# Fitting a nanobody to a DUF7673 domain-containing protein

How does a protein grip a surface that is part grease and part charge? Our site on a DUF7673 domain-containing protein is mostly helical, and it mixes alanines, prolines and aromatic rings with acidic and basic side chains. A binder has to cover the nonpolar parts while compensating any polar group it takes away from water.

Here is the target: MWGDAHSPPVQTNKPRKRSMTAKQDSERAALARLIKIAKGDTGQSRRVADFLLAWWNAGSCGSFDLTSLWALDRAIVEDMTVVFGLIGQAGNYPDQLDPALGPEFAAIIAQWRPALAD

And here is the starting nanobody: EVQLVESGGGVVQPGGSLRLSCAASGFTVGDAYMYWYRQAAGIERELIASIVSDTFIYYVDSVKGRFTISRDNSENTMYLQMNSLRAEDTGLYYCARLVLDDERSHDPRFYWGQGTLVTVSS

Computed backbone of the complex, before any changes:
């Protein structure tokens, strides 16, 4: 996608912090929405947490049952599709992509995995 | 060796207060992801409060405004101040530490205390 600074004038004199492509912005927005849902206390929250935590560690945090998608709102499944592609493309754990995701995933683990699988 | 020891539980009337302590050894509380959980009879253990950094504190909705999590690094102790206690707050209260990556395979690990019993009854 095209550049990052469409809102400000083309010749902004202030450097932006490391910019992301439109695709990366979309992927990070989808991930942020999923993380917010996973921190909730609903059945959909649990299923989104299962998805995200399988990325963190499928062995100790559990794998993701694909039929869980049948119990999720379409908008959530669309965001999971985006993040699934991100996971496949990046080849990194969440906190390796962005250290700020460490505390976010810690919150999800604390909420949904107080007894980690061995 | 990582150890967590809870204390301060007891029997209290509705509307009363208790202060729970979680004394830690083998690590520095101020550097750790720390949590309070509770478990009522017949119910799974529930996260109720967390303190991860000065800017990352969480409470479950049912305790917001009544409970305060804190830590004292000089005593290497985490606290839970519980005010306006209700019957539904009755349960075993556990402190926990989460290590997000235990140096192998991105594998998280919890360390648990033994629990301290809180009973709210008239």
């Amino acid at each position: 996608m095209w550049g990052d600074a469409h809102s400000p004038p083309v010749q902004t004199n202030k450097p932006r912090k490391r910019s992301m492509t439109a695709k990366q912005d979309s992927e990070r927005a989808a991930l942020a929405r999923l993380i917010k849902i996973a921190k909730g206390d609903t059945g959909q929250s649990r299923r989104v947490a299962d998805f995200l935590l399988a990325w963190w560690n499928a062995g100790s945090c559990g794998s993701f049952d694909l039929t869980s998608l049948w119990a999720l709102d379409r908008a959530i499944v669309e965001d999971m599709t985006v993040v699934f592609g991100l996971i496949g493309q990046a080849g990194n754990y969440p906190d390796q992509l962005d250290p700020a995701l460490g505390p976010e995933f810690a919150a999800i683990i604390a909420q949904w995995r107080p007894a980690l699988a061995d | 060796e990582v150890q967590l020891v809870e204390s301060g539980g007891g029997v209290v009337q509705p509307g009363g207060s208790l202060r729970l302590s979680c004394a830690a050894s083998g690590f520095t509380v101020g550097d750790a992801y720390m949590y309070w959980y509770r478990q009522a009879a017949g119910i799974e253990r529930e996260l109720i409060a967390s303190i991860v950094s000065d800017t990352f504190i969480y409470y479950v909705d049912s305790v917001k405004g009544r409970f305060t999590i804190s830590r004292d690094n000089s005593e290497n102790t985490m606290y839970l101040q519980m005010n306006s206690l209700r019957a539904e707050d009755t349960g075993l209260y556990y402190c926990a530490r989460l290590v997000l990556d235990d140096e192998r395979s991105h594998d998280p690990r919890f360390y648990w205390g033994q629990g301290t019993l809180v009973t709210v009854s008239s």

Every structure and binding outcome here is computed, and none is measured. Numbering runs sequentially along each chain, without an antibody scheme. Each candidate carries mutations in the nanobody and is compared with the current lead, the best design so far, from which it is made.

## 1. Y33R/Y58H

We begin with Y33 in CDR1, which rests on target P103 and A106, and Y58 in CDR2, which grazes target Q111. Against the starting design, Y33R/Y58H is predicted to make a far poorer binder. No reliable complex emerges, and we cannot apportion blame between the mutations.

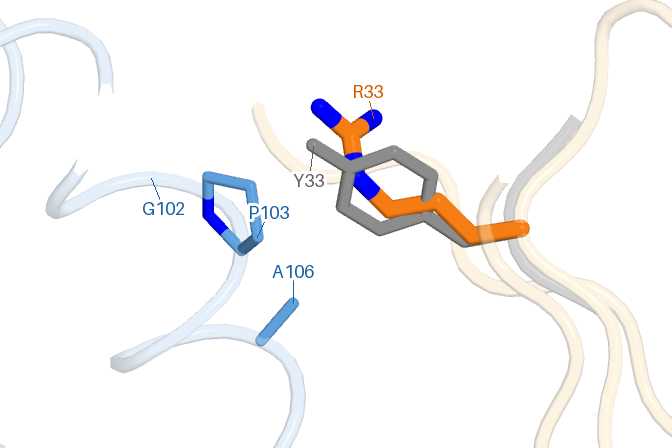
Y33R near target G102, P103 and A106, with the old side chain gray, the new one orange and the target blue. Throughout, dashed lines are the polar contacts of just the one model drawn; some don't hold up in repeat predictions, and the text doesn't count them.

## 2. P108L

In CDR3, P108 nestles among target W56, N57, C61, I109 and L116. One would expect P108L to bind far more weakly than the current lead. Its placement is uncertain, but proline's compact ring probably both fits this niche and shapes the loop.

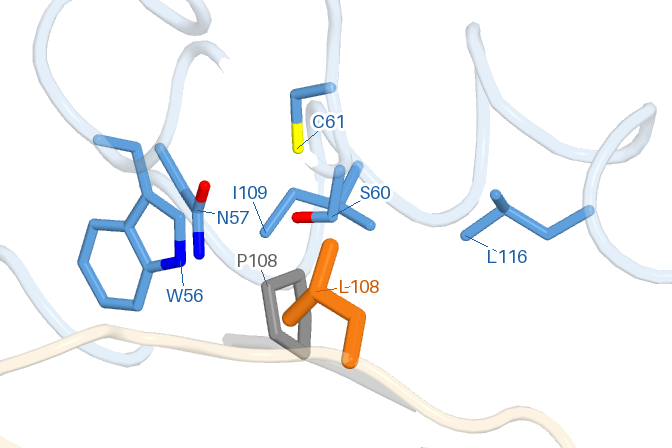
P108L among target W56, N57, C61, I109 and L116.

## 3. F110E

Two residues along, F110 lies against target I109, P114 and L116. The F110E change hurts predicted binding badly. We get no trustworthy structure, though burying a carboxylate among nonpolar side chains is presumably costly.

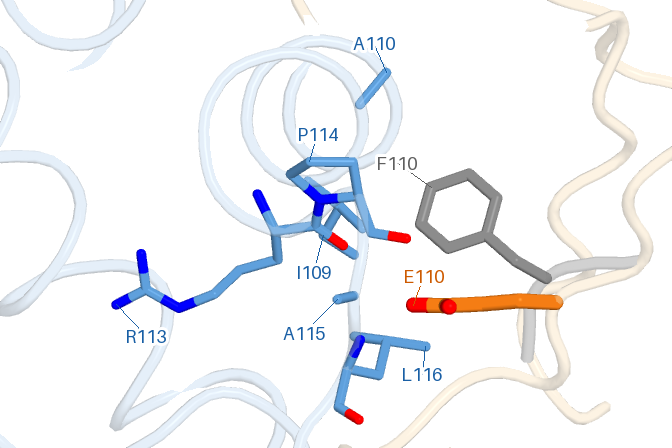
F110E, laid onto the earlier design's pose, near target I109, P114 and L116.

## 4. H106S

H106 in CDR3 touches target W56 and Y93 and hydrogen-bonds to D95 and the W56 backbone, while its own backbone bonds to target N57. H106S should, by prediction, bind far less tightly than the current lead. No dependable arrangement appears; serine is probably too short to span these partners.

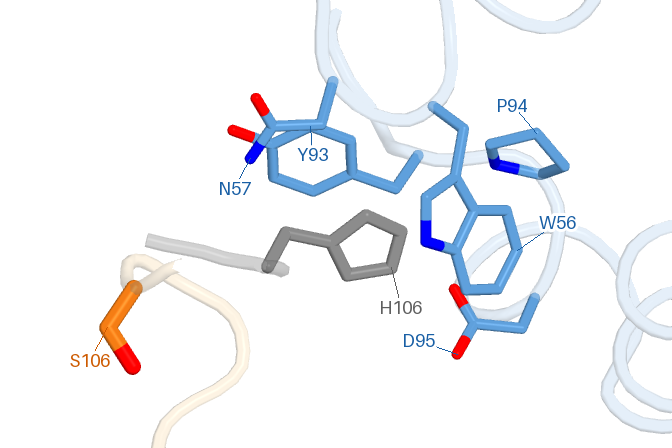
H106S, laid onto the earlier design's pose, near target W56, N57, Y93 and D95.

## 5. F110L

Now leucine replaces the ring that covers target I109, P114 and L116. F110L is likely a setback. The model cannot place it with confidence, but the result suggests that hydrophobicity alone is insufficient here.

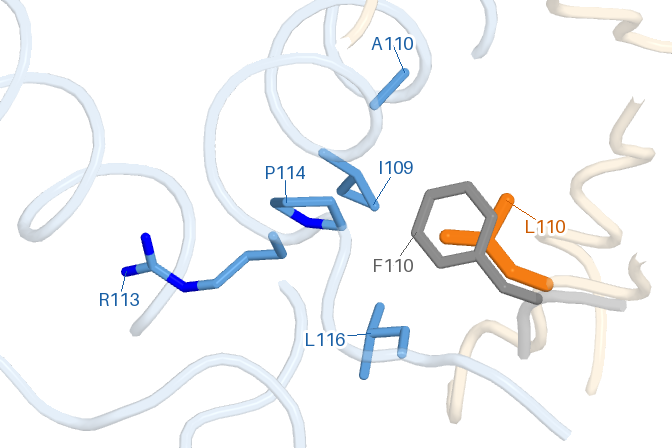
F110L beside target I109, P114 and L116.

## 6. V52L

Over in CDR2, V52 has no lasting contact with the target. With V52L, the modelled interaction gains strength, and this becomes the current lead. Leucine reaches target A106 and A107, so its extra length plausibly fills a gap. Binder Y35 also gains a hydrogen bond to the target's A106 backbone, and binder F110 meets target A110.

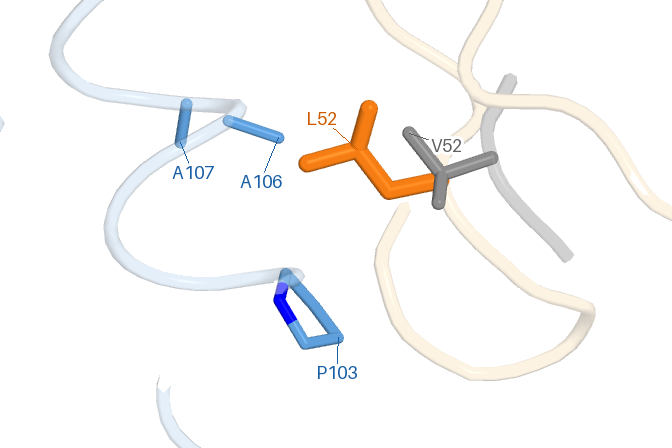
V52L beside target P103, A106 and A107.

## 7. Y33H

We return to Y33, still seated on target P103 and A106. Against the current lead, Y33H is predicted to give a much poorer binder. There is no convincing complex to inspect; perhaps the smaller, more polar ring suits this nonpolar patch badly.

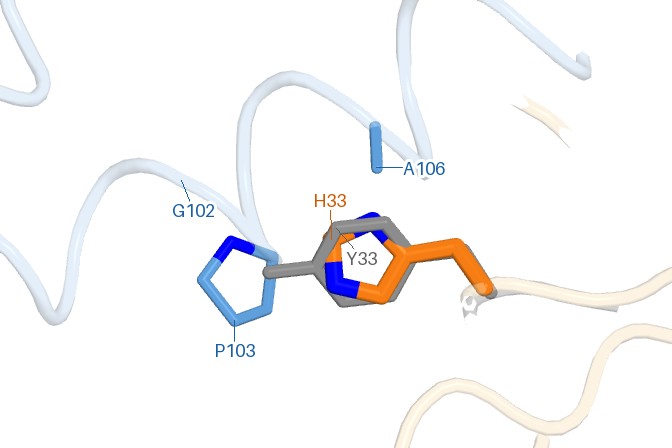
Y33H near target G102, P103 and A106.

## 8. Y33I

What about isoleucine in place of that tyrosine on target P103 and A106? We would expect Y33I to bind more weakly than the current lead. Isoleucine keeps A106 but loses P103, and binder F110 parts from target A110. Tyrosine's broad face probably covers the proline better.

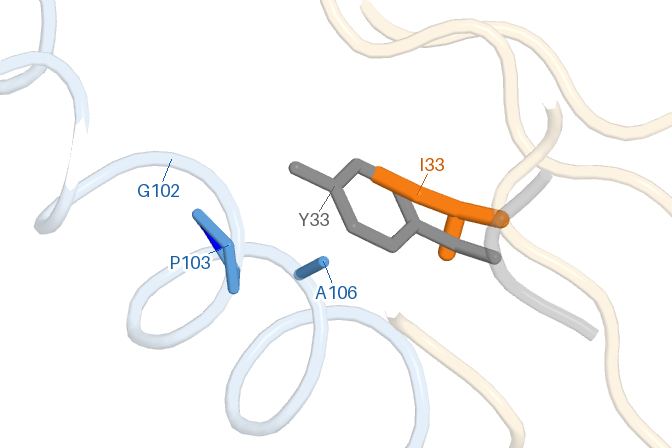
Y33I near target G102, P103 and A106.

## 9. Y58E

In the current lead, Y58 has no consistent partner. The Y58E change helps computed binding, and we carry it forward. Glutamate forms a salt bridge with target K39, the likely source of the gain, while binder F56 picks up contact with target E104.

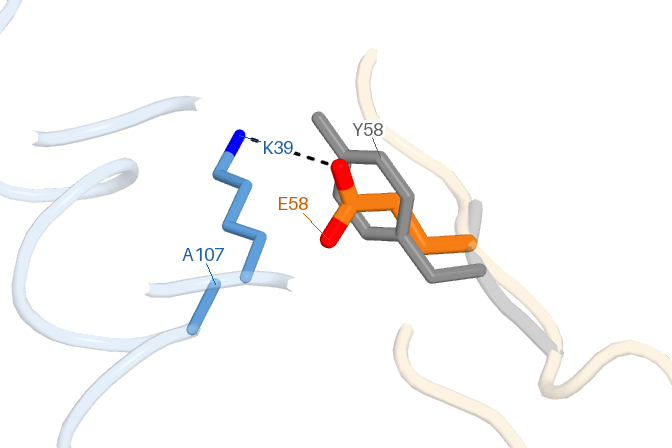
Y58E with target K39 and A107.

## 10. L98I/F110Y

Within CDR3, L98 touches target A106 and I109, and F110 covers target I109, A110, P114 and L116. L98I/F110Y is expected to bind less tightly than the current lead. Y110 hydrogen-bonds to the target backbone at I109 and R113 but loses A110. Meanwhile I98 loses target A106, and binder W112 leaves target P114. The new bonds may not repay the lost packing, though either mutation could be responsible.

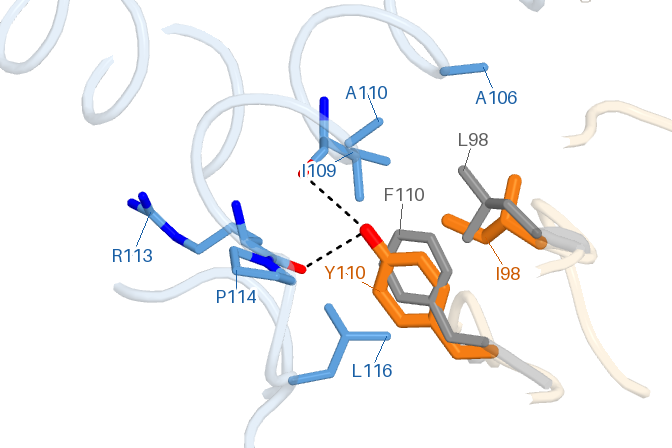
L98I/F110Y near target A106, I109, A110, R113 and P114.

## 11. Y35R

Y35 in CDR1 sits on target A110 and hydrogen-bonds to the target's A106 backbone. Y35R is predicted to be a major setback. Lacking a reliable structure, we can only infer that a flexible, charged side chain is ill suited to these alanines.

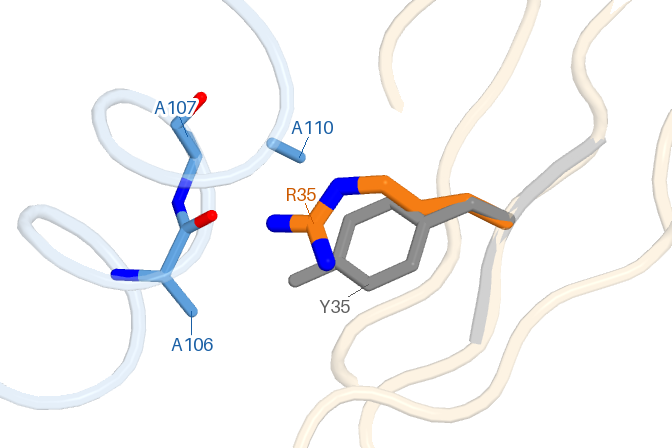
Y35R, laid onto the earlier design's pose, near target A106, A107 and A110.

## 12. D102T

D102 in CDR3 makes no persistent target contact. With D102T, the predicted interaction gains strength over the current lead, so the mutation stays. Threonine shows no steady partner in this comparison either, and the contacts leave the gain unexplained.

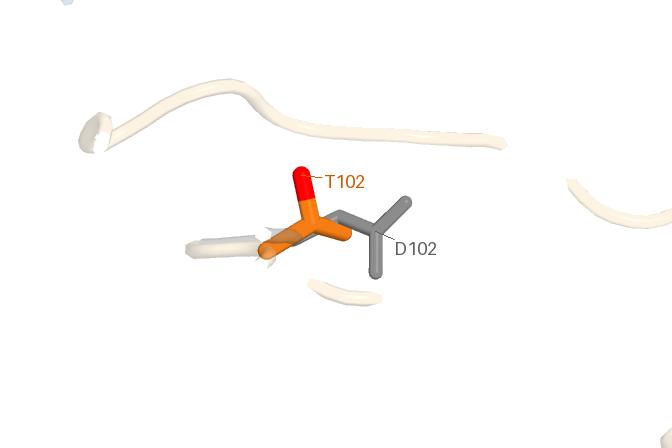
D102T, with no target residue close enough to draw.

## 13. F56L/H106R

F56 in CDR2 leans on target P103 and E104, while H106 engages target W56, N57, Y93 and D95. F56L/H106R is predicted to make a better binder, and both mutations join the current lead.

R106 retains those partners and now forms a salt bridge with D95; L56 keeps only P103. Elsewhere, binder L100 loses target G102 and A106, binder P108 loses target W56, and binder E58 sits near the like-charged target E104. The salt bridge may outweigh these costs, but neither mutation is tested alone.

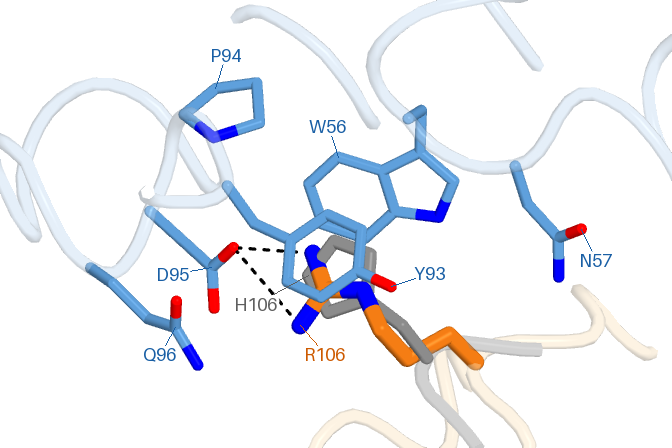
H106R among target W56, N57, Y93 and D95.

## 14. F110L

In this background, F110 contacts target I109, A110, P114 and A117. One would expect F110L to bind far more weakly than the current lead. Leucine holds only P114, and although binder L100 regains some packing, binder Y37, T102 and S105 lose contacts. It probably takes a broad ring to span this patch.

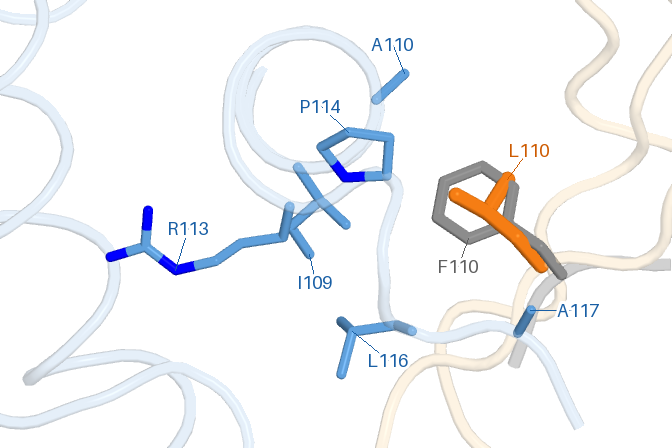
F110L beside target I109, A110, P114 and A117.

## 15. D107L

D107 in CDR3 hydrogen-bonds to target N57 and S60. The D107L change hurts predicted binding. Leucine still touches S60 but cannot make either bond, which likely explains the decline.

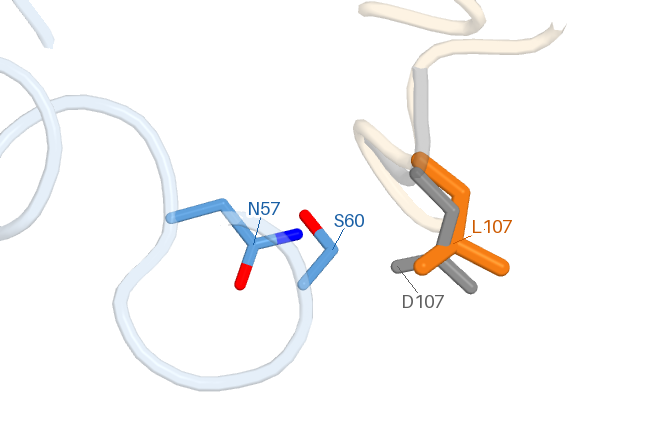
D107L beside target N57 and S60.

## 16. Y35W/F110L

Y35 bonds to the target's A106 backbone and touches A110, while F110 spans target I109, A110, P114 and A117. As modelled, Y35W/F110L should bind far less tightly than the current lead. W35 touches both alanines without the hydrogen bond, and L110 keeps only P114. Since F110L alone already does severe harm, we cannot judge the tryptophan.

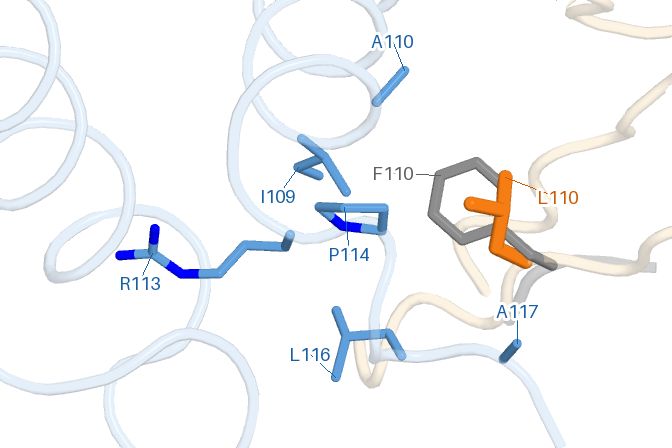
F110L in the double variant, near target I109, A110, P114 and A117.

## 17. L100Y

L100 in CDR3 rests against target W56. L100Y is likely a large setback. Tyrosine still touches W56, while binder T102 loses the contact it has by now made with that residue. The bulkier ring may disturb the loop, but the contacts hardly explain so large an effect.

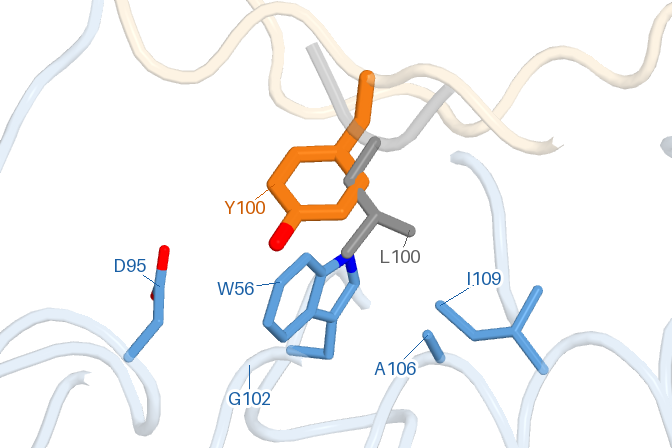
L100Y near target W56, D95, G102, A106 and I109.

## What this target wants from a binder

The best design is candidate 13, carrying V52L/F56L/Y58E/D102T/H106R, and it is predicted to bind far better than the start.

Here is its sequence: EVQLVESGGGVVQPGGSLRLSCAASGFTVGDAYMYWYRQAAGIERELIASILSDTLIEYVDSVKGRFTISRDNSENTMYLQMNSLRAEDTGLYYCARLVLDTERSRDPRFYWGQGTLVTVSS

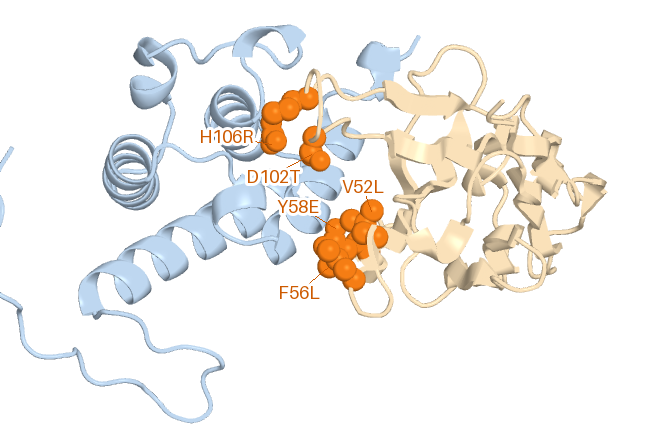
The whole final complex, with the target pale blue, the binder pale orange and side chains that differ from the start as orange spheres.

The predictions favor a closely fitted nonpolar core: binder P108 against target C61, I109 and L116, binder F110 across target I109 and P114, and tyrosines at binder positions 33 and 35 along the helix from target P103 to A110. Leucine at binder position 52 extends that coverage, and leucine is preferred to tyrosine at 100. Framework Y37, L47 and W112 also touch the target, but are never varied.

Around that core, they favor matched polar partners: glutamate at binder position 58 for target K39, and aspartate at 107 for target N57 and S60. Position 106 suits a side chain that reaches target W56, Y93 and D95, either histidine or, alongside F56L, arginine. Threonine is favored over aspartate at 102, for unclear reasons.

What they disfavor is putting charge on the nonpolar patches, shrinking the rings at binder positions 33 and 110, trading the CDR3 proline for leucine, and giving up hydrogen bonds for grease.